Student: A glutamate midway along one of the target's helices hydrogen-bonds to a tyrosine in the framework of a nanobody. The target is a DUF3090 domain-containing protein from Frankiaceae.

Target sequence: MQRFVFDPPERFVVGTVGQPGERAFYLQAAQSGQLVTIGLEKAEVTALAEGLSALLGQVGQQQGVPVPAAADVEVDLAPLQAPFEEDFHLGQLTVSWDGRRVFVEAAGLSQSQLGAPVSEEDLDSLRVGLSIQQTRAFIERARSIVAAGRPSCVLCGRPDGPDGHFCPRLN

Starting nanobody: EVQLVESGGGLVQPGGSLTLSCAASGFTFSDYWFAWYRQAPGKKRELVAFISSRGSTFYMDSVKGRFTISRDNAKNSVYLQMNSLRAEDTAVYYCAAKTDDEDEPSWGQGTLVTVSS

What surrounds that glutamate?

Tutor: That is target Glu50, with each chain numbered sequentially rather than by an antibody scheme. The binder's CDR2 rests against the same helix and pairs, backbone to backbone, with the target strand from Gly91 to Val95. All structures and outcomes here come from computation, not from measurement.

Student: What do F58L in CDR2 and D103E in CDR3 do together?

Tutor: The variant is predicted to bind more tightly and becomes the parent sequence. Binder Leu58 keeps the phenylalanine's contacts with target Leu48 and Leu93, trading Gly51 and Val95 for Ala47. Binder Glu103 loses the aspartate's salt bridge to target Arg150 and its contact with His165. Leucine may fit better between helix and strand, but neither mutation can be credited alone.

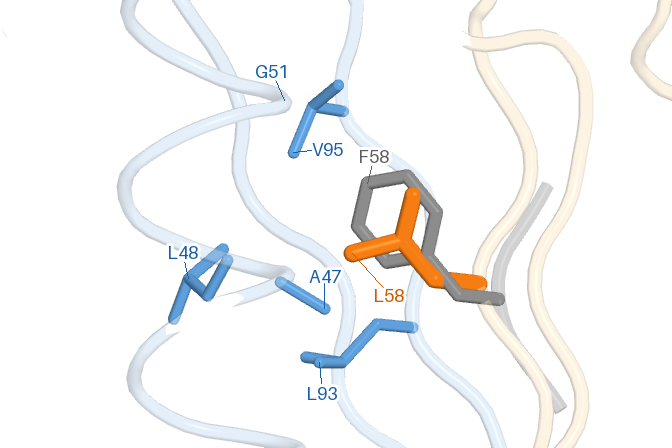
F58L is shown with target Ala47, Leu48, Gly51, Leu93 and Val95, the old side chain in gray, the new in orange and the target's residues in blue. Here and below, any dashes link polar atoms that lie close in one sampled model; the text counts only contacts that most of the models share.

Student: And S30T in CDR1?

Tutor: Predicted binding is essentially unchanged, so the parent sequence stays. Neither serine nor threonine makes lasting contact with the target.

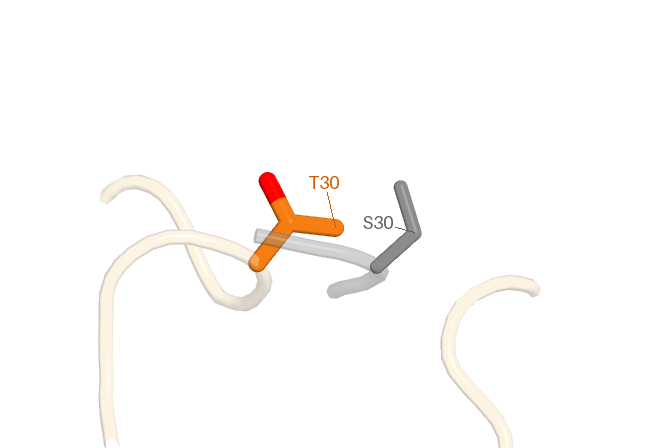
S30T is shown, with no target residue near enough to draw.

Student: What about E104W in CDR3?

Tutor: It is predicted to bind more weakly and is dropped. Neither side chain holds onto the target, although binder Glu46 loses its hydrogen bond to target Gln58. The local contacts don't explain the result.

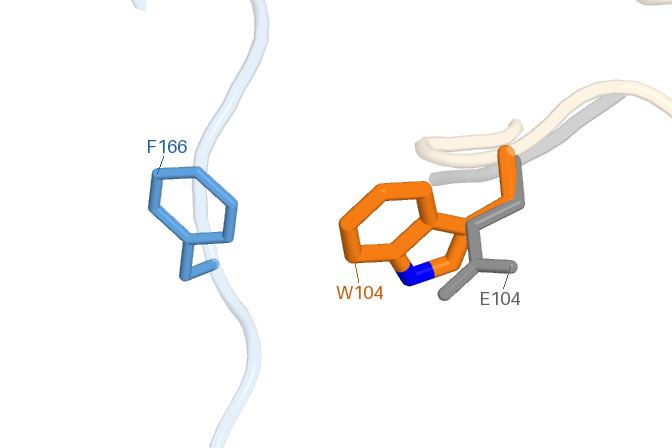
E104W is shown near target Phe166, with the old binder overlaid on the new pose.

Student: How does P105K fare, one position along?

Tutor: This variant is predicted to bind much more tightly, and it is the new parent sequence. Proline has no stable partner, whereas binder Lys105 forms a salt bridge with target Glu50. The pose shifts, and binder Tyr37 now packs against that glutamate too. Charge pairing probably helps, and removing proline may also free the backbone.

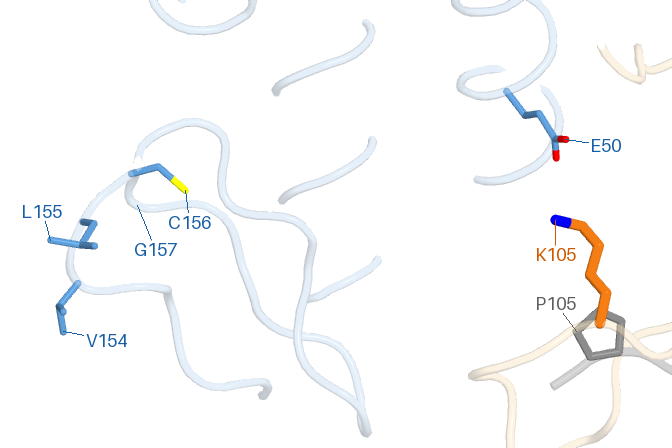
P105K is shown with target Glu50 and Val154 through Gly157.

Student: What happens with S52Q and G55F in CDR2?

Tutor: Much weaker binding is predicted, so neither is kept. Binder Ser52 only grazes target Glu44, while Gln52 presses against target Ala43. Binder Phe55 loses the glycine's backbone hydrogen bond to target Gln113 and merely brushes Leu90, Gly91 and Leu114. The pose moves, suggesting crowding, though either mutation could be responsible.

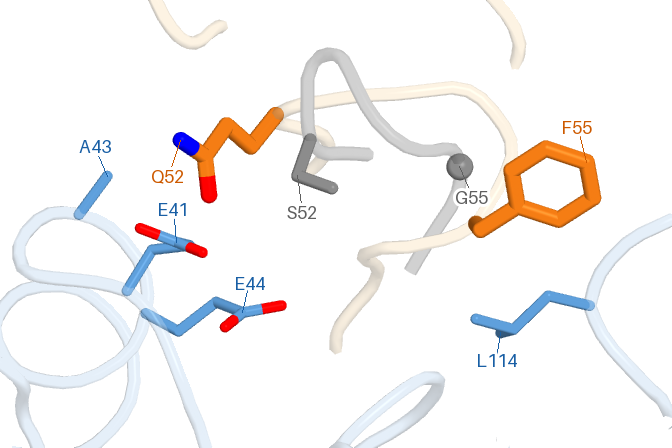
S52Q and G55F are shown with target Glu41, Ala43, Glu44 and Leu114.

Student: And R54D, in the same loop?

Tutor: It is predicted to bind far more weakly and is discarded. Binder Arg54 lies against target Glu41 and forms a salt bridge with it; aspartate touches target Ala43 instead. The pose shifts, and binder Tyr37 loses its hold on target Glu50. A negative charge is probably unwelcome beside target Glu41 and Glu44.

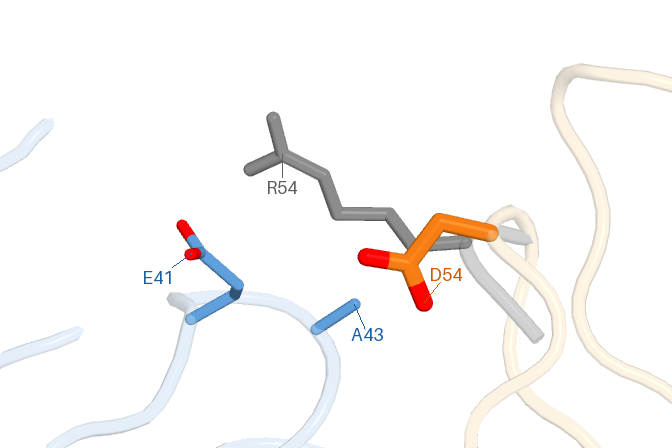
R54D is shown with target Glu41 and Ala43, with the old binder overlaid on the new pose.

Student: What does S56T do?

Tutor: The variant is predicted to bind more weakly, so serine stays. Binder Thr56 retains the hydrogen bond to target Glu44 and the packing against Glu44 and Gly91. It even adds contact with target Leu90, including a hydrogen bond to its backbone. These contacts don't explain the loss, though the extra methyl group may be awkward to fit.

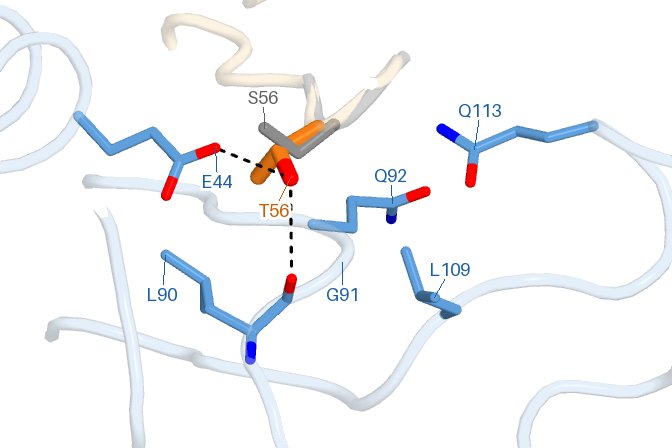
S56T is shown with target Glu44, Leu90, Gly91, Gln92, Leu109 and Gln113.

Student: How about Y59A together with K105E?

Tutor: Weaker binding is predicted, and the parent sequence stands. Binder Ala59 keeps the backbone hydrogen bond to target Leu93 but loses the one to Val95, along with the ring's contact with Gln92. At binder position 105, reversing the charge removes the salt bridge to target Glu50. Either set of losses could matter.

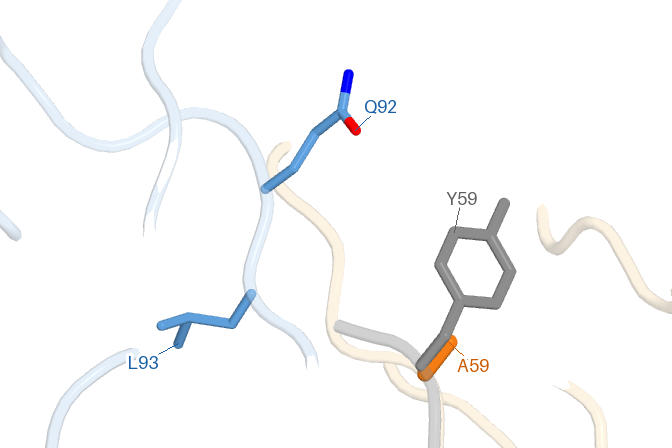
Y59A is shown with target Gln92 and Leu93.

Student: And E104V?

Tutor: It is predicted to bind more weakly and is set aside. Valine, like glutamate, has no lasting target contact here, but target Glu50 switches its salt bridge from binder Lys105 to Lys98. Since tryptophan also fares worse, binder Glu104 may help arrange CDR3 indirectly.

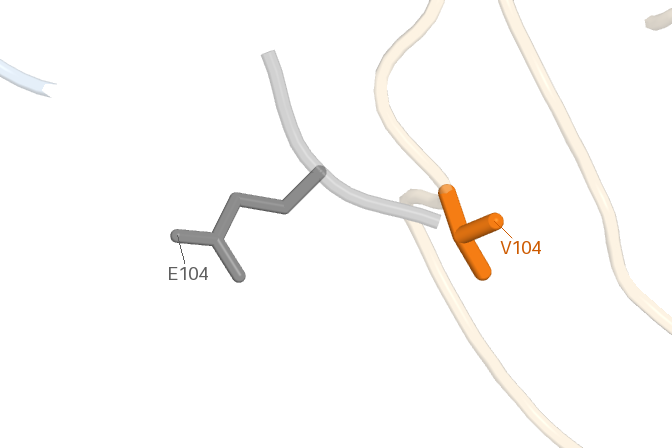
E104V is shown with the old binder overlaid on the new pose and no target residue near enough to draw.

Student: What about W33N in CDR1?

Tutor: Tighter binding is predicted, making this the parent sequence. Binder Trp33 rests on target Ala43, which asparagine hardly reaches. Elsewhere, binder Lys98 gains a salt bridge to target Glu50, and binder Asp100 gains packing against target Ala43 and a backbone hydrogen bond to Thr46. The small polar residue may let CDR3 settle against the helix.

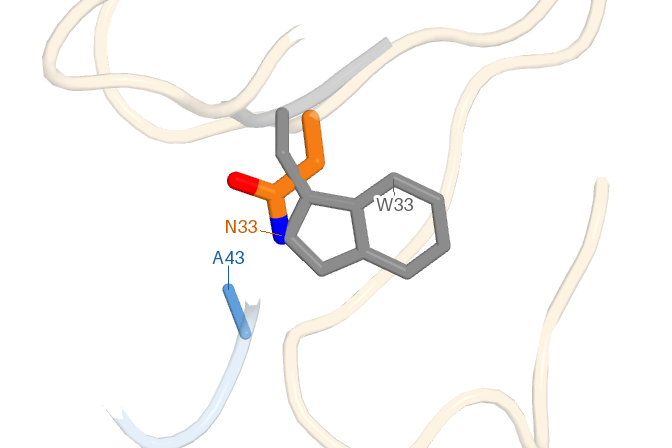
W33N is shown with target Ala43.

Student: How does S52K turn out?

Tutor: It is predicted to bind much more weakly and is not kept. Binder Lys52 packs against target Ala43 and Glu44, which serine only skims. Meanwhile, target Glu44 loses its salt bridge with binder Arg54 and its packing with binder Ser56. Despite its complementary charge, the long lysine seems to displace existing partners.

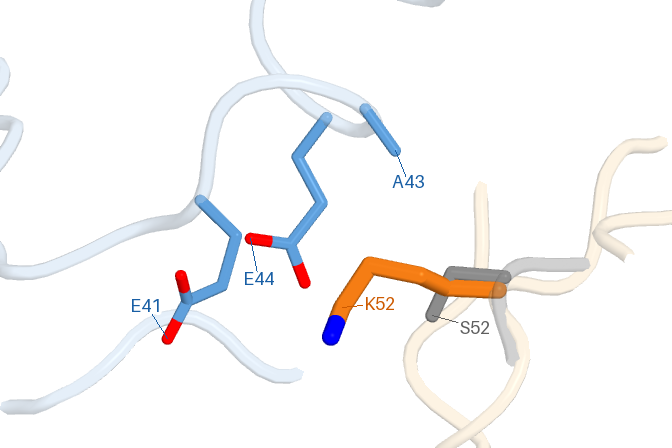
S52K is shown with target Glu41, Ala43 and Glu44.

Student: And D100T in CDR3?

Tutor: The variant is predicted to bind about as tightly as the parent sequence, which stays. Binder Thr100 still touches target Lys42 and Ala43 but lacks the backbone hydrogen bond to Thr46. Binder Glu102 also loses its contact with target Thr46 and its like-charge approach to Glu50, so losses and relief may cancel.

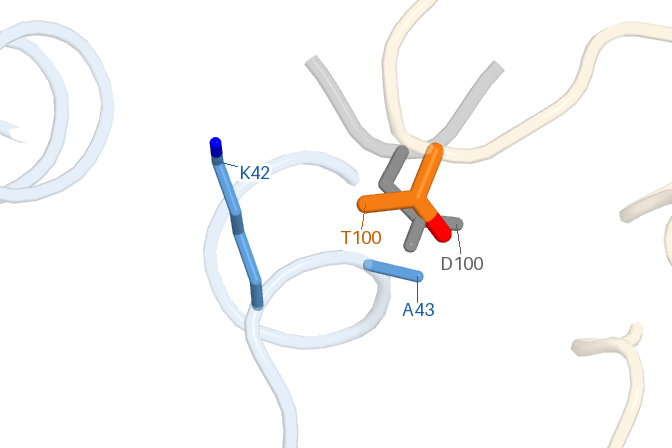
D100T is shown with target Lys42 and Ala43.

Student: What does N33M do?

Tutor: Far weaker binding is predicted, so asparagine remains. Binder Met33 reaches target Thr46, while binder Tyr37 loses both its hydrogen bond and its packing with target Glu50. Size alone is a poor explanation, since the larger tryptophan is compatible with those contacts. Methionine may seat the binder differently on the helix.

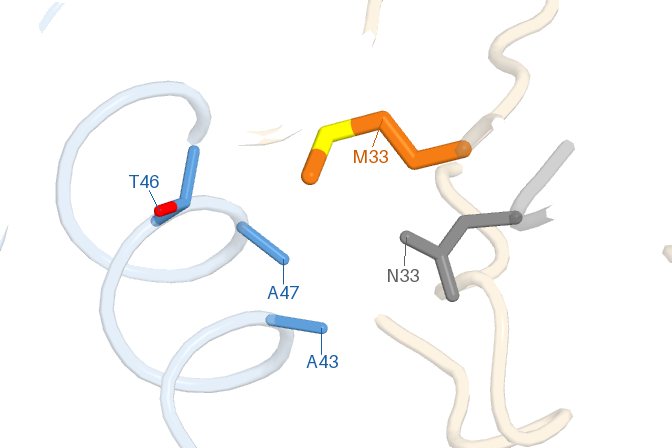
N33M is shown with target Ala43, Thr46 and Ala47.

Student: What about S52R with T57F?

Tutor: The pair is predicted to bind much more weakly and is dropped. In the parent sequence, binder Thr57 makes backbone hydrogen bonds with target Gly91 and Leu93. The variant's placement is too uncertain to describe its contacts. Crowding at binder position 52 would fit the glutamine and lysine results, but the two mutations can't be separated.

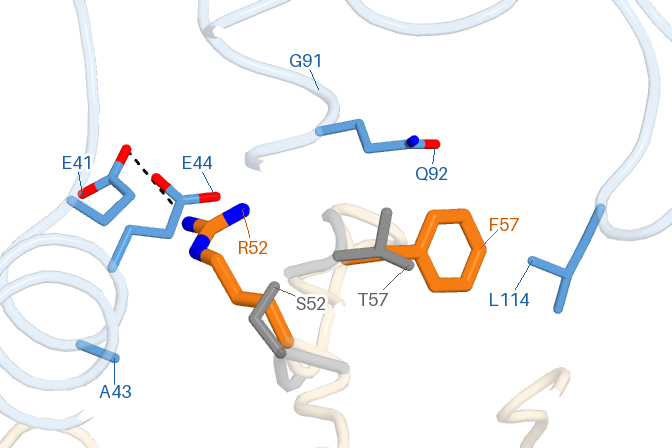
S52R and T57F are shown with target Glu41, Ala43, Glu44, Gly91, Gln92 and Leu114.

Student: And Y59F?

Tutor: Predicted binding holds level, and tyrosine stays. Binder Phe59 preserves the backbone hydrogen bonds to target Leu93 and Val95 but no longer leans on Gln92. That contact and the hydroxyl appear dispensable.

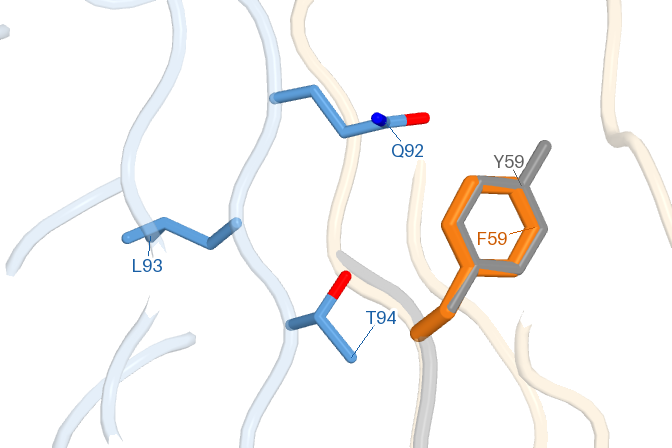
Y59F is shown with target Gln92, Leu93 and Thr94.

Student: How do S56F and E102R fare together?

Tutor: This variant is predicted to bind far more weakly, and neither mutation is kept. Binder Phe56 spreads over target Glu44 and Leu90 through Leu93 but cannot make serine's hydrogen bond to Glu44. Binder Arg102 removes a like charge near target Glu50, yet loses the contact with Thr46 and finds no stable partner. Bulk at binder position 56 is a plausible cause, though it isn't isolated here.

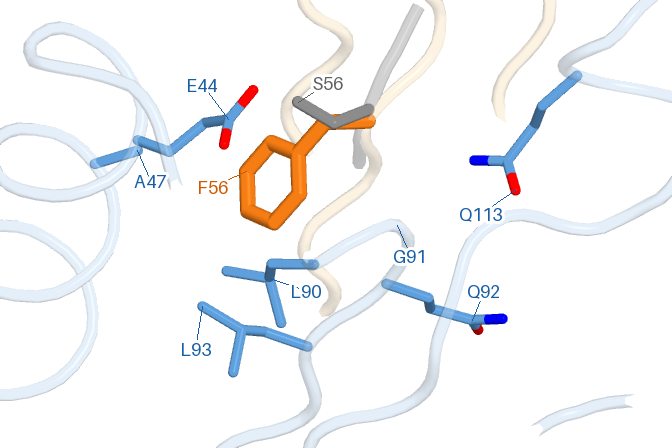
S56F is shown with target Glu44, Ala47, Leu90 through Leu93, and Gln113.

Student: Which design comes out best overall?

Tutor: The one carrying W33N, F58L, D103E and P105K. It is predicted to bind much more tightly than the starting nanobody, and its interface is modelled with confidence. In that model, binder Asp101 and Glu103 both form salt bridges with target Arg150.

Final sequence: EVQLVESGGGLVQPGGSLTLSCAASGFTFSDYNFAWYRQAPGKKRELVAFISSRGSTLYMDSVKGRFTISRDNAKNSVYLQMNSLRAEDTAVYYCAAKTDDEEEKSWGQGTLVTVSS

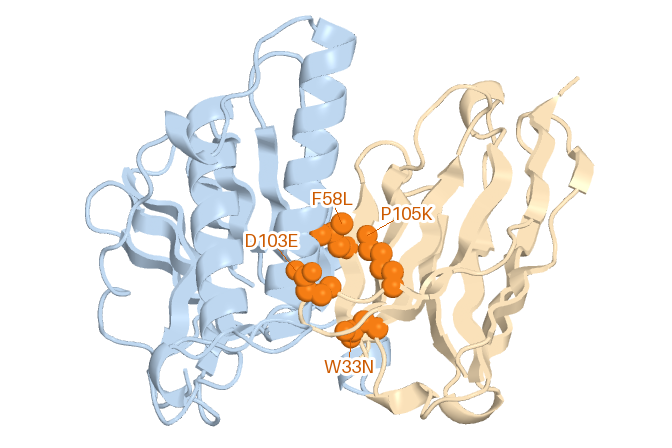
The whole final complex is shown with the target in pale blue, the binder in pale orange and the side chains that differ from the start as orange spheres.

Student: So what does this target want from a binder?

Tutor: The predictions favor backbone pairing between binder positions 57, 59 and 61 and the target's strand, with hydrophobic binder residues Phe50, Leu58 and Met60 covering the adjacent helix. They also favor partners for the target's glutamates: binder Tyr37, Lys98 and Lys105 around target Glu50, and binder Arg54 and Ser56 at the patch formed by target Glu41 and Glu44.

On the binder, they favor keeping serine at 52 and 56, asparagine at 33 and glutamate at 104, while threonine at 100 and phenylalanine at 59 are tolerated. They disfavor a negative charge at 54, methionine at 33, hydrophobic replacements at 104 and added bulk in the CDR2 turn, even when the larger side chain touches more of the target.